Q: The target is methionine–tRNA ligase, possibly just one domain of it.

Target sequence: MADPISYDDFAKIELRIAKVLEARPHPNADKLLLLQVDVGDQQKQIVAGIKQHYAPENLIGKSIVIVNNLEPAMLRGEASNGMLLAASSGDQVVLLTPDDPTCLPGSKVK

Starting nanobody: QVQLVESGGGLVQAGGSLRLSCAASGSILSGSTTGWYRQAPGKQRELVAAIYIYVGTEYADSVKGRFTLSRDNAKNTVYLQMNSLKPEDTAVYYCNVEGRREYWGQGTQVTVSS

The two are predicted to dock like this:
Amino acid sequence: MADPISYDDFAKIELRIAKVLEARPHPNADKLLLLQVDVGDQQKQIVAGIKQHYAPENLIGKSIVIVNNLEPAMLRGEASNGMLLAASSGDQVVLLTPDDPTCLPGSKVK
Amino acid sequence: QVQLVESGGGLVQAGGSLRLSCAASGSILSGSTTGWYRQAPGKQRELVAAIYIYVGTEYADSVKGRFTLSRDNAKNTVYLQMNSLKPEDTAVYYCNVEGRREYWGQGTQVTVSS
């Protein structure tokens, strides 16, 4: 069980709605997808481990929740400038998405 | 300067096991993609197993079910448990850390006799 955190610690995390513009397989990794996402004020690449659960073509246009302020990371030669949020439900990995499809890219999540 | 030191290689008969260790001389494993690659004579270096930052672990198809990658951040060490070894696994094994900079070990020889 994880230790409790303060609200101030949680508030350091910038959560945003992002829209998937492009999705393609990682050239060097079997489980990774490269996503180009619109965060409203910018577009950025996110590398995500959801290839076994989502076909790239089914991600285009989807709204997702991301952590927008992670330090850049390198995953097999590809930069990732954020992290999408997904739930583990049994053996499935399920993306988090806004309930209302009119939610705009870049919307803050609290 | 940060260094990666591999150990645990050697000669083993087919069907045997070895455990490779990679000790980092700095605190570079946390927040980094880490893994093992191998290179047989005359072949290109290939991925064996990797732990991706906040994603999970990937294994080459040829080693799935036989090899297990693990990481101990407190000991600053990455391990590769190799079971059911085959002659095809013979290679020099290299530890790799992909963080703000990329680091490679000098390699450890694994030889699997038939």
């Amino acid at each position: 069980m994880a230790d409790p955190i303060s609200y101030d610690d949680f508030a350091k995390i910038e959560l945003r709605i992002a829209k998937v513009l492009e999705a393609r397989p990682h050239p060097n990794a079997d489980k990774l997808l490269l996503l180009q996402v619109d965060v409203g004020d910018q577009q950025k690449q996110i590398v995500a481990g959801i290839k076994q659960h989502y076909a790239p073509e089914n991600l285009i246009g989807k709204s997702i929740v991301i952590v927008n302020n992670l330090e850049p990371a390198m995953l097999r030669g590809e930069a990732s400038n954020g992290m999408l949020l997904a739930a583990s439900s049994g053996d499935q990995v399920v993306l988090l998405t806004p309930d209302d499809p009119t939610c705009l890219p870049g919307s803050k999540v609290k | 300067q940060v260094q990666l030191v591999e150990s645990g290689g050697g000669l083993v008969q087919a069907g045997g096991s070895l455990r490779l260790s990679c000790a980092a001389s700095g605190s570079i494993l946390s927040g980094s993609t880490t893994g093992w690659y191998r290179q047989a004579p005359g072949k290109q270096r290939e991925l064996v197993a990797a732990i991706y930052i906040y994603v999970g672990t990937e294994y080459a198809d040829s080693v799935k079910g036989r090899f297990t990658l693990s990481r101990d951040n407190a000991k600053n060490t990455v391990y590769l448990q190799m079971n059911s070894l085959k002659p095809e696994d013979t290679a020099v094994y290299y530890c790799n850390v992909e963080g703000r900079r990329e680091y490679w070990g000098q390699g450890t020889q694994v030889t699997v006799s038939s």

What does the site look like?

A: Its strands carry hydrophobic residues such as Leu32, Leu75 and Met83, and its loops carry the charged Lys31 and Arg76. All structures and outcomes here are predictions, with no measured affinities behind them.

Q: In the binder's CDR2, Tyr52 touches target Leu32, Leu75 and Arg76, and Glu58 touches target Ala29 and Asp30. CDR3's Glu98 hydrogen-bonds to the target backbone at Arg76 and Gly77. Would Tyr52→Asp/Glu58→Arg/Glu98→Tyr be a stronger or weaker candidate?

A: Much weaker, the prediction suggests. No reliable pose emerges, and the three swaps cannot be judged separately.

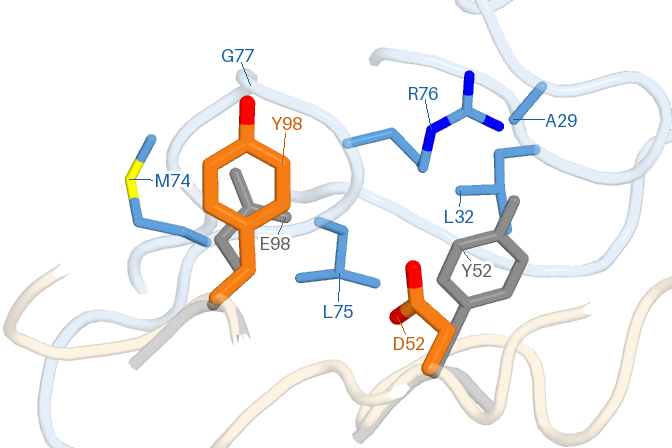
Glu98→Tyr and Tyr52→Asp are overlaid on the earlier pose, old side chains gray and new ones orange, with target Leu32, Leu75 and Arg76 in blue. Only one of the repeated predictions is pictured each time, with dashes for its possible hydrogen bonds; some don't hold up in repeat predictions, and the text doesn't count them.

Q: Binder Tyr54 rests against target Leu70 and Met83 and hydrogen-bonds to Ser80 and Gly82, while binder Gly99 grazes target Met74. Is Tyr54→Asp/Gly99→Tyr stronger or weaker than the start?

A: Far weaker in the model, with no settled pose. Putting a charge among hydrophobic residues may contribute.

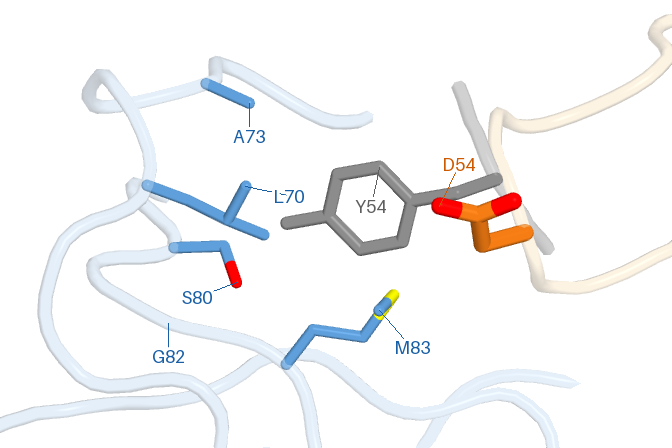
Tyr54→Asp is shown with target Leu70, Ser80 and Met83.

Q: Binder Thr57 hydrogen-bonds through its backbone to target Lys31, and binder Glu98 lies against target Met74 and Arg76. Is Thr57→Glu/Glu98→Gly affinity-enhancing, reducing or neutral?

A: Sharply reducing, as computed, and the placement is uncertain. Glycine could not replace the glutamate side chain's hydrogen bonds, which is one possible cause.

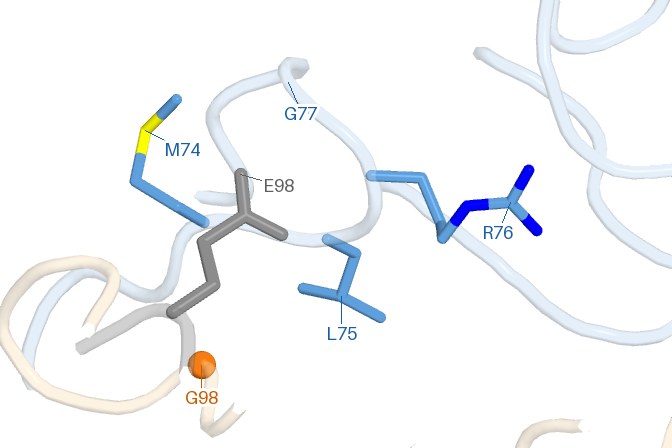
Glu98→Gly appears beside target Met74, Arg76 and Gly77.

Q: Binder Tyr52 hydrogen-bonds to target Arg76 as well as touching Leu32 and Leu75. Would Tyr52→Leu alone be stronger or weaker?

A: Stronger, by prediction, making it the best design so far. Leucine still touches target Leu32 and Arg76. Binder Glu58 gains a salt bridge to target Arg76, and binder Val55 reaches target Gly49. The smaller side chain may leave room for that charge pair to form.

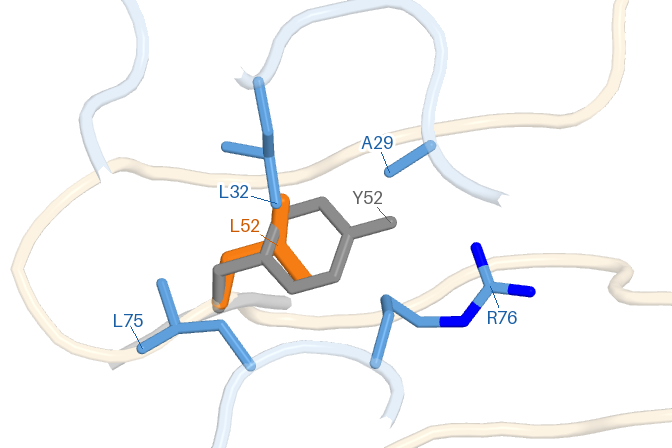
Tyr52→Leu is shown with target Leu32, Leu75 and Arg76.

Q: In the binder, CDR1's Thr33 hydrogen-bonds to target Met74's backbone, Ile53 touches target Ala73 and Leu75, and Tyr54 touches target Leu70, Ala73 and Met83. Is Thr33→His/Ile53→Gly/Tyr54→His stronger or weaker than the Leu52 design?

A: Predicted to be far weaker. It finds no convincing pose, perhaps because CDR2 gives up so much hydrophobic surface.

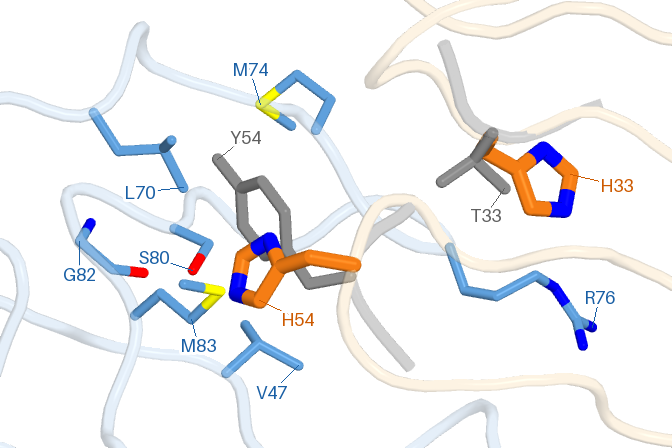
Tyr54→His and Thr33→His appear with target Leu70, Met74 and Met83.

Q: Binder Glu58 pairs with target Arg76 and hydrogen-bonds to Asp30's backbone, though it sits near that aspartate's negative charge. How would you categorise Glu58→Ala?

A: Strongly affinity-reducing in the model, with no dependable pose. This single swap suggests that the glutamate's contacts outweigh any repulsion.

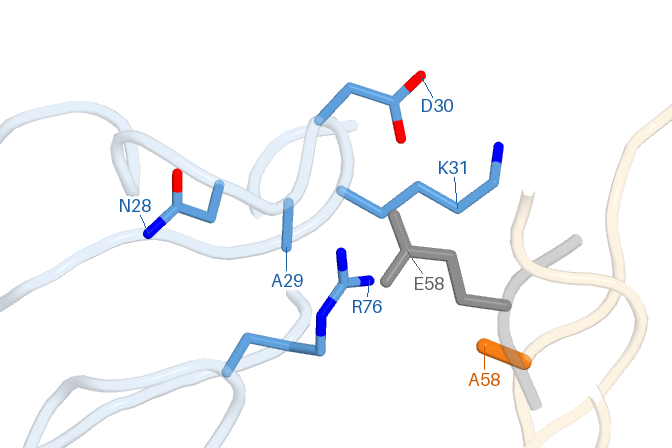
Glu58→Ala is shown near target Ala29, Asp30 and Arg76.

Q: Binder Leu52, Glu58 and Glu98 all contact target Arg76. Would Leu52→Tyr/Glu58→Arg/Glu98→Leu make a stronger or weaker candidate?

A: A much weaker one is expected. The pose changes: binder Tyr52 and Leu98 meet target Glu57, and binder Arg58 has no consistent partner. Losing both acids around target Arg76 plausibly undermines the original arrangement.

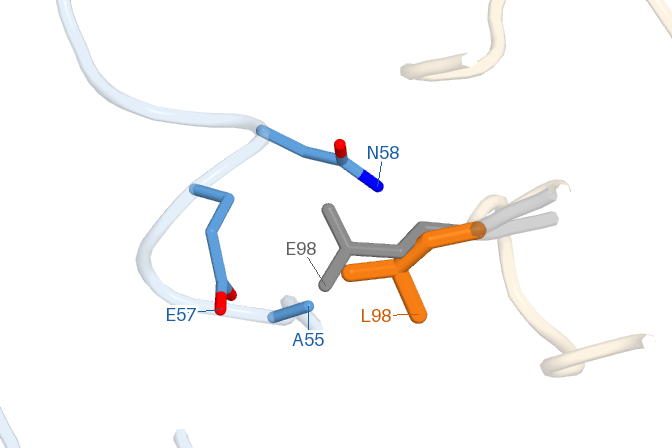
Glu98→Leu is shown with the old binder overlaid on the new pose, beside target Ala55, Glu57 and Asn58.

Q: Binder Thr33 bonds to target Met74, and binder Val55 touches target Leu32 and Gly49. Is Thr33→Trp/Val55→Tyr stronger or weaker than the best design so far?

A: Far weaker, as modelled, and it cannot be placed reliably. One or both aromatic side chains may be too bulky.

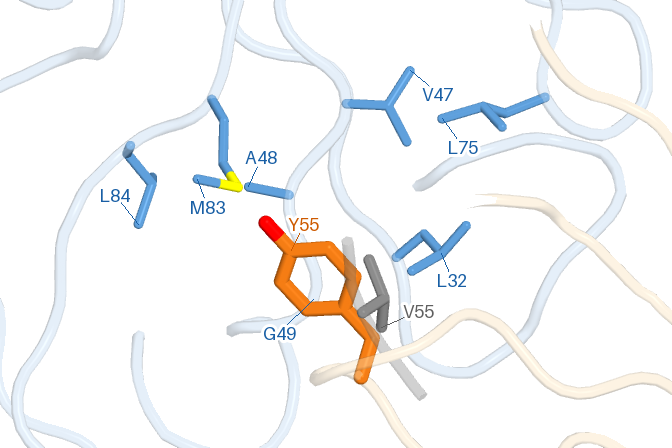
Val55→Tyr appears with target Leu32, Gly49 and Leu75.

Q: Binder Ala50 just brushes target Arg76, whose backbone binder Glu98 engages. Does Ala50→Tyr/Glu98→Arg enhance affinity, reduce it or leave it alone?

A: It greatly reduces predicted affinity, leaving no clear pose. The new arginine might repel target Arg76, though crowding by the tyrosine is also possible.

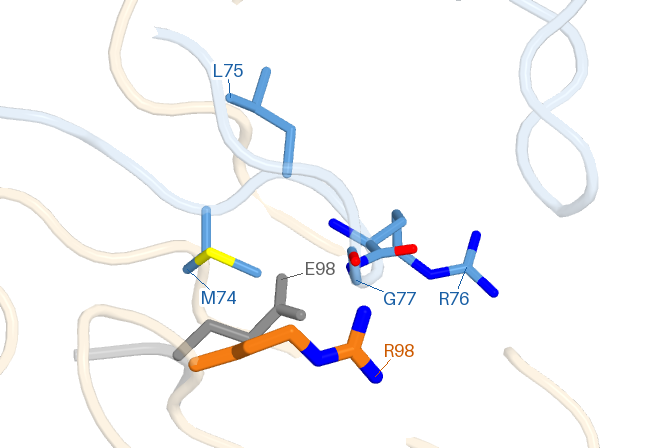
Glu98→Arg is overlaid on the earlier pose, near target Met74, Arg76 and Gly77.

Q: Binder Ile53 leans on target Ala73 and Leu75, and binder Val55 on target Leu32 and Gly49. Would Ile53→Leu/Val55→Ile be stronger or weaker?

A: Neither; it is predicted to be about equivalent and is not kept. Binder Leu53 retains the same partners, while Ile55 touches target Leu32, Ala48 and Leu75. Binder Tyr54 gains a hydrogen bond to target Val47, but binder Thr57 loses its bond to target Lys31, so gains and losses may cancel.

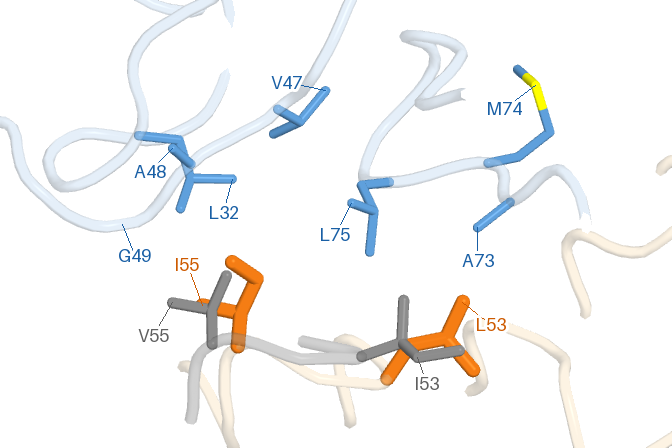
Val55→Ile and Ile53→Leu are shown with target Leu32, Ala48, Ala73 and Leu75.

Q: With binder Ile53 against target Ala73 and Leu75, and binder Gly99 hardly reaching target Met74, is Ile53→Thr/Gly99→Arg stronger or weaker?

A: Stronger in the prediction, and both swaps carry forward. Binder Arg99 forms a salt bridge with target Glu71, a plausible source of the gain. Binder Thr53 keeps target Leu75, and binder Tyr54 adds packing against target Leu75 and Ser80, plus a hydrogen bond to Val47's backbone.

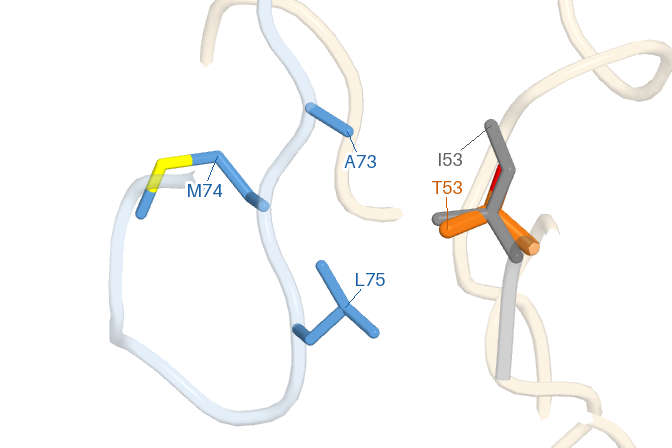
Ile53→Thr appears beside target Ala73, Met74 and Leu75.

Q: Which category fits Arg99→Gly, which reverts the residue paired with target Glu71?

A: Affinity-reducing, by a large computed margin. Glycine only skims target Met74, and binder Tyr54 loses its hydrogen bonds to target Val47 and Ser80. Because binder Thr53 stays, this isolates the arginine's value, which probably comes from its salt bridge.

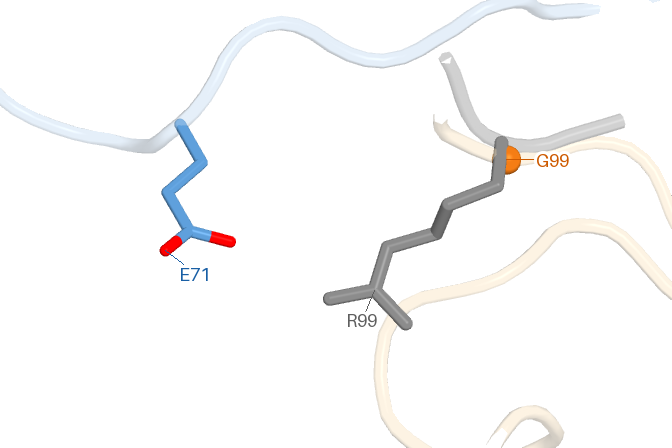
Arg99→Gly is shown with target Glu71.

Q: Binder Thr33 bonds to target Met74, binder Leu52 touches target Leu32 and Arg76, and binder Tyr54 nestles among target Val47, Leu70, Leu75 and Met83. Would Thr33→Tyr/Leu52→Ile/Tyr54→Ala be stronger or weaker?

A: Much weaker, the model suggests, with no trustworthy pose. Removing the well-connected ring is a likely cause, but either other swap could contribute.

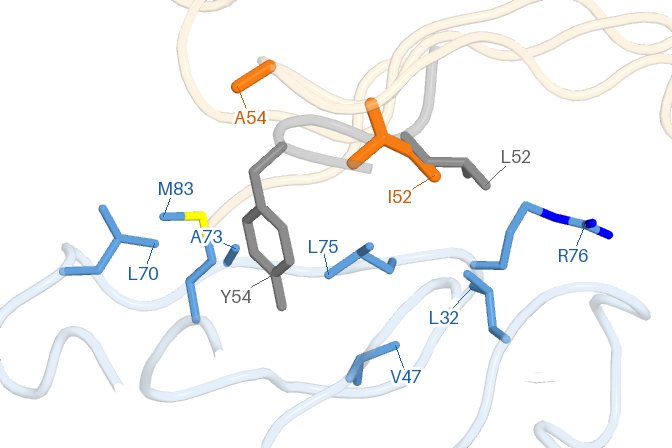
Tyr54→Ala and Leu52→Ile are overlaid on the earlier pose, with target Leu32, Leu70, Arg76 and Met83.

Q: Leu52→Trp/Arg99→Tyr replaces the leucine beside target Leu32 and Arg76, and the partner of target Glu71. Is that variant stronger or weaker?

A: Weaker, as predicted. Tryptophan spreads across target Ala29, Leu32, Leu75 and Arg76, but the new tyrosine makes no lasting contact. The extra packing apparently fails to offset the lost salt bridge.

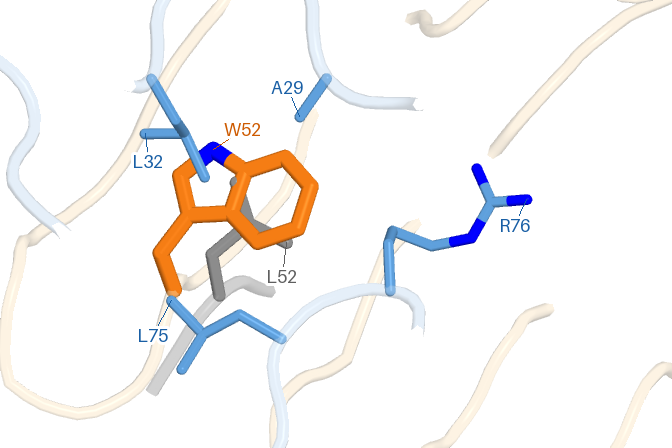
Leu52→Trp appears with target Ala29, Leu32, Leu75 and Arg76.

Q: Binder Thr53 touches target Leu75, binder Val55 touches target Leu32 and Leu75, and CDR3's Arg100 has no regular target partner. How would you categorise Thr53→Pro/Val55→Ile/Arg100→Glu?

A: Affinity-enhancing in the model, so all three are kept. Proline meets target Ala73, and isoleucine adds target Ala48 to valine's contacts. Binder Leu52 trades target Leu32 and Arg76 for Leu75. A stiffer loop or fuller packing may help, but no swap is isolated, and binder Glu100 has no stable contact to explain a role.

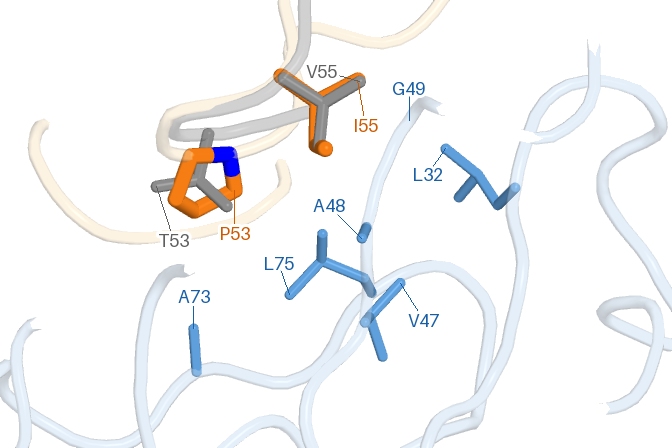
Val55→Ile and Thr53→Pro are shown with target Leu32, Ala48, Ala73 and Leu75.

Q: Besides its hydrophobic contacts, binder Tyr54 hydrogen-bonds to target Ser80 and the backbones of Val47 and Gly82. Would Tyr54→Leu be stronger or weaker?

A: Far weaker, by prediction. Leucine reaches only target Met83, and binder Pro53 loses target Ala73. This pocket seems to need tyrosine's reach and hydrogen bonding as well as hydrophobicity.

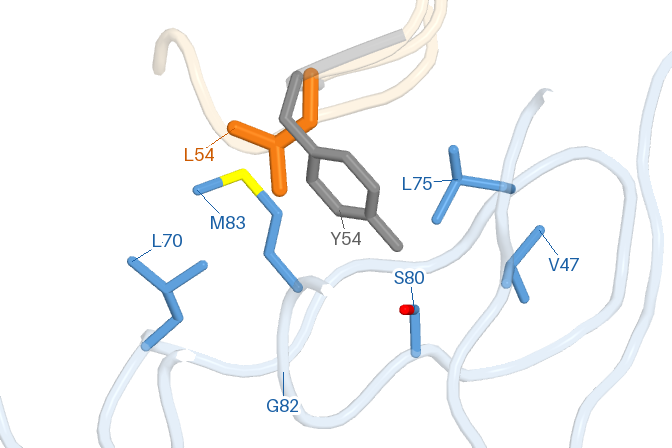
Tyr54→Leu appears with target Val47, Ser80, Gly82 and Met83.

Q: Which design comes out best overall?

A: The one carrying Tyr52→Leu/Ile53→Pro/Val55→Ile/Gly99→Arg/Arg100→Glu. It is predicted to bind far better than the start, with a confidently modelled interface.

Its sequence: QVQLVESGGGLVQAGGSLRLSCAASGSILSGSTTGWYRQAPGKQRELVAAILPYIGTEYADSVKGRFTLSRDNAKNTVYLQMNSLKPEDTAVYYCNVEREREYWGQGTQVTVSS

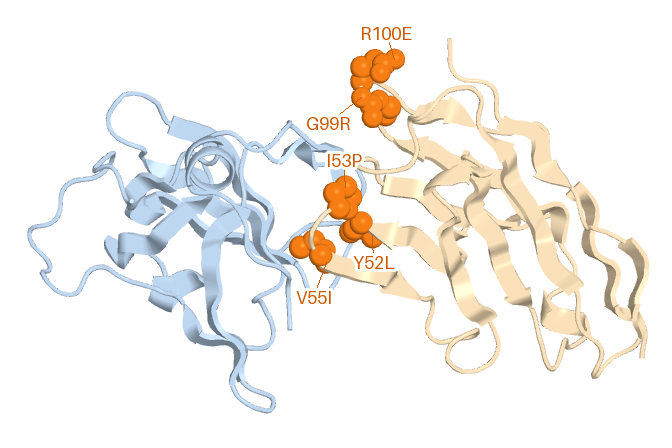
The whole complex shows the target in pale blue and the binder in pale orange, with side chains changed from the start as orange spheres.

Q: What does this target want from a binder?

A: The predictions favor tyrosine at binder position 54, combining hydrophobic packing with hydrogen bonds. Around it they favor moderate nonpolar side chains, Leu52, Pro53 and Ile55, covering target Leu32, Ala48, Ala73 and Leu75, with some latitude at 53 and 55.

They also favor three charged binder residues: Glu58 pairing with target Arg76, Arg99 pairing with target Glu71, and Glu98 bonding to the target backbone. Binder Thr33 holds target Met74's backbone, while framework Tyr37 and Leu47 contact target Arg76. The case for binder Thr33 and Glu98 is less direct, since neither changes alone.

The predictions argue against replacing binder Tyr54 or removing either salt bridge and, more tentatively, against bulky rings at binder positions 33 and 55 or positive charges facing target Arg76.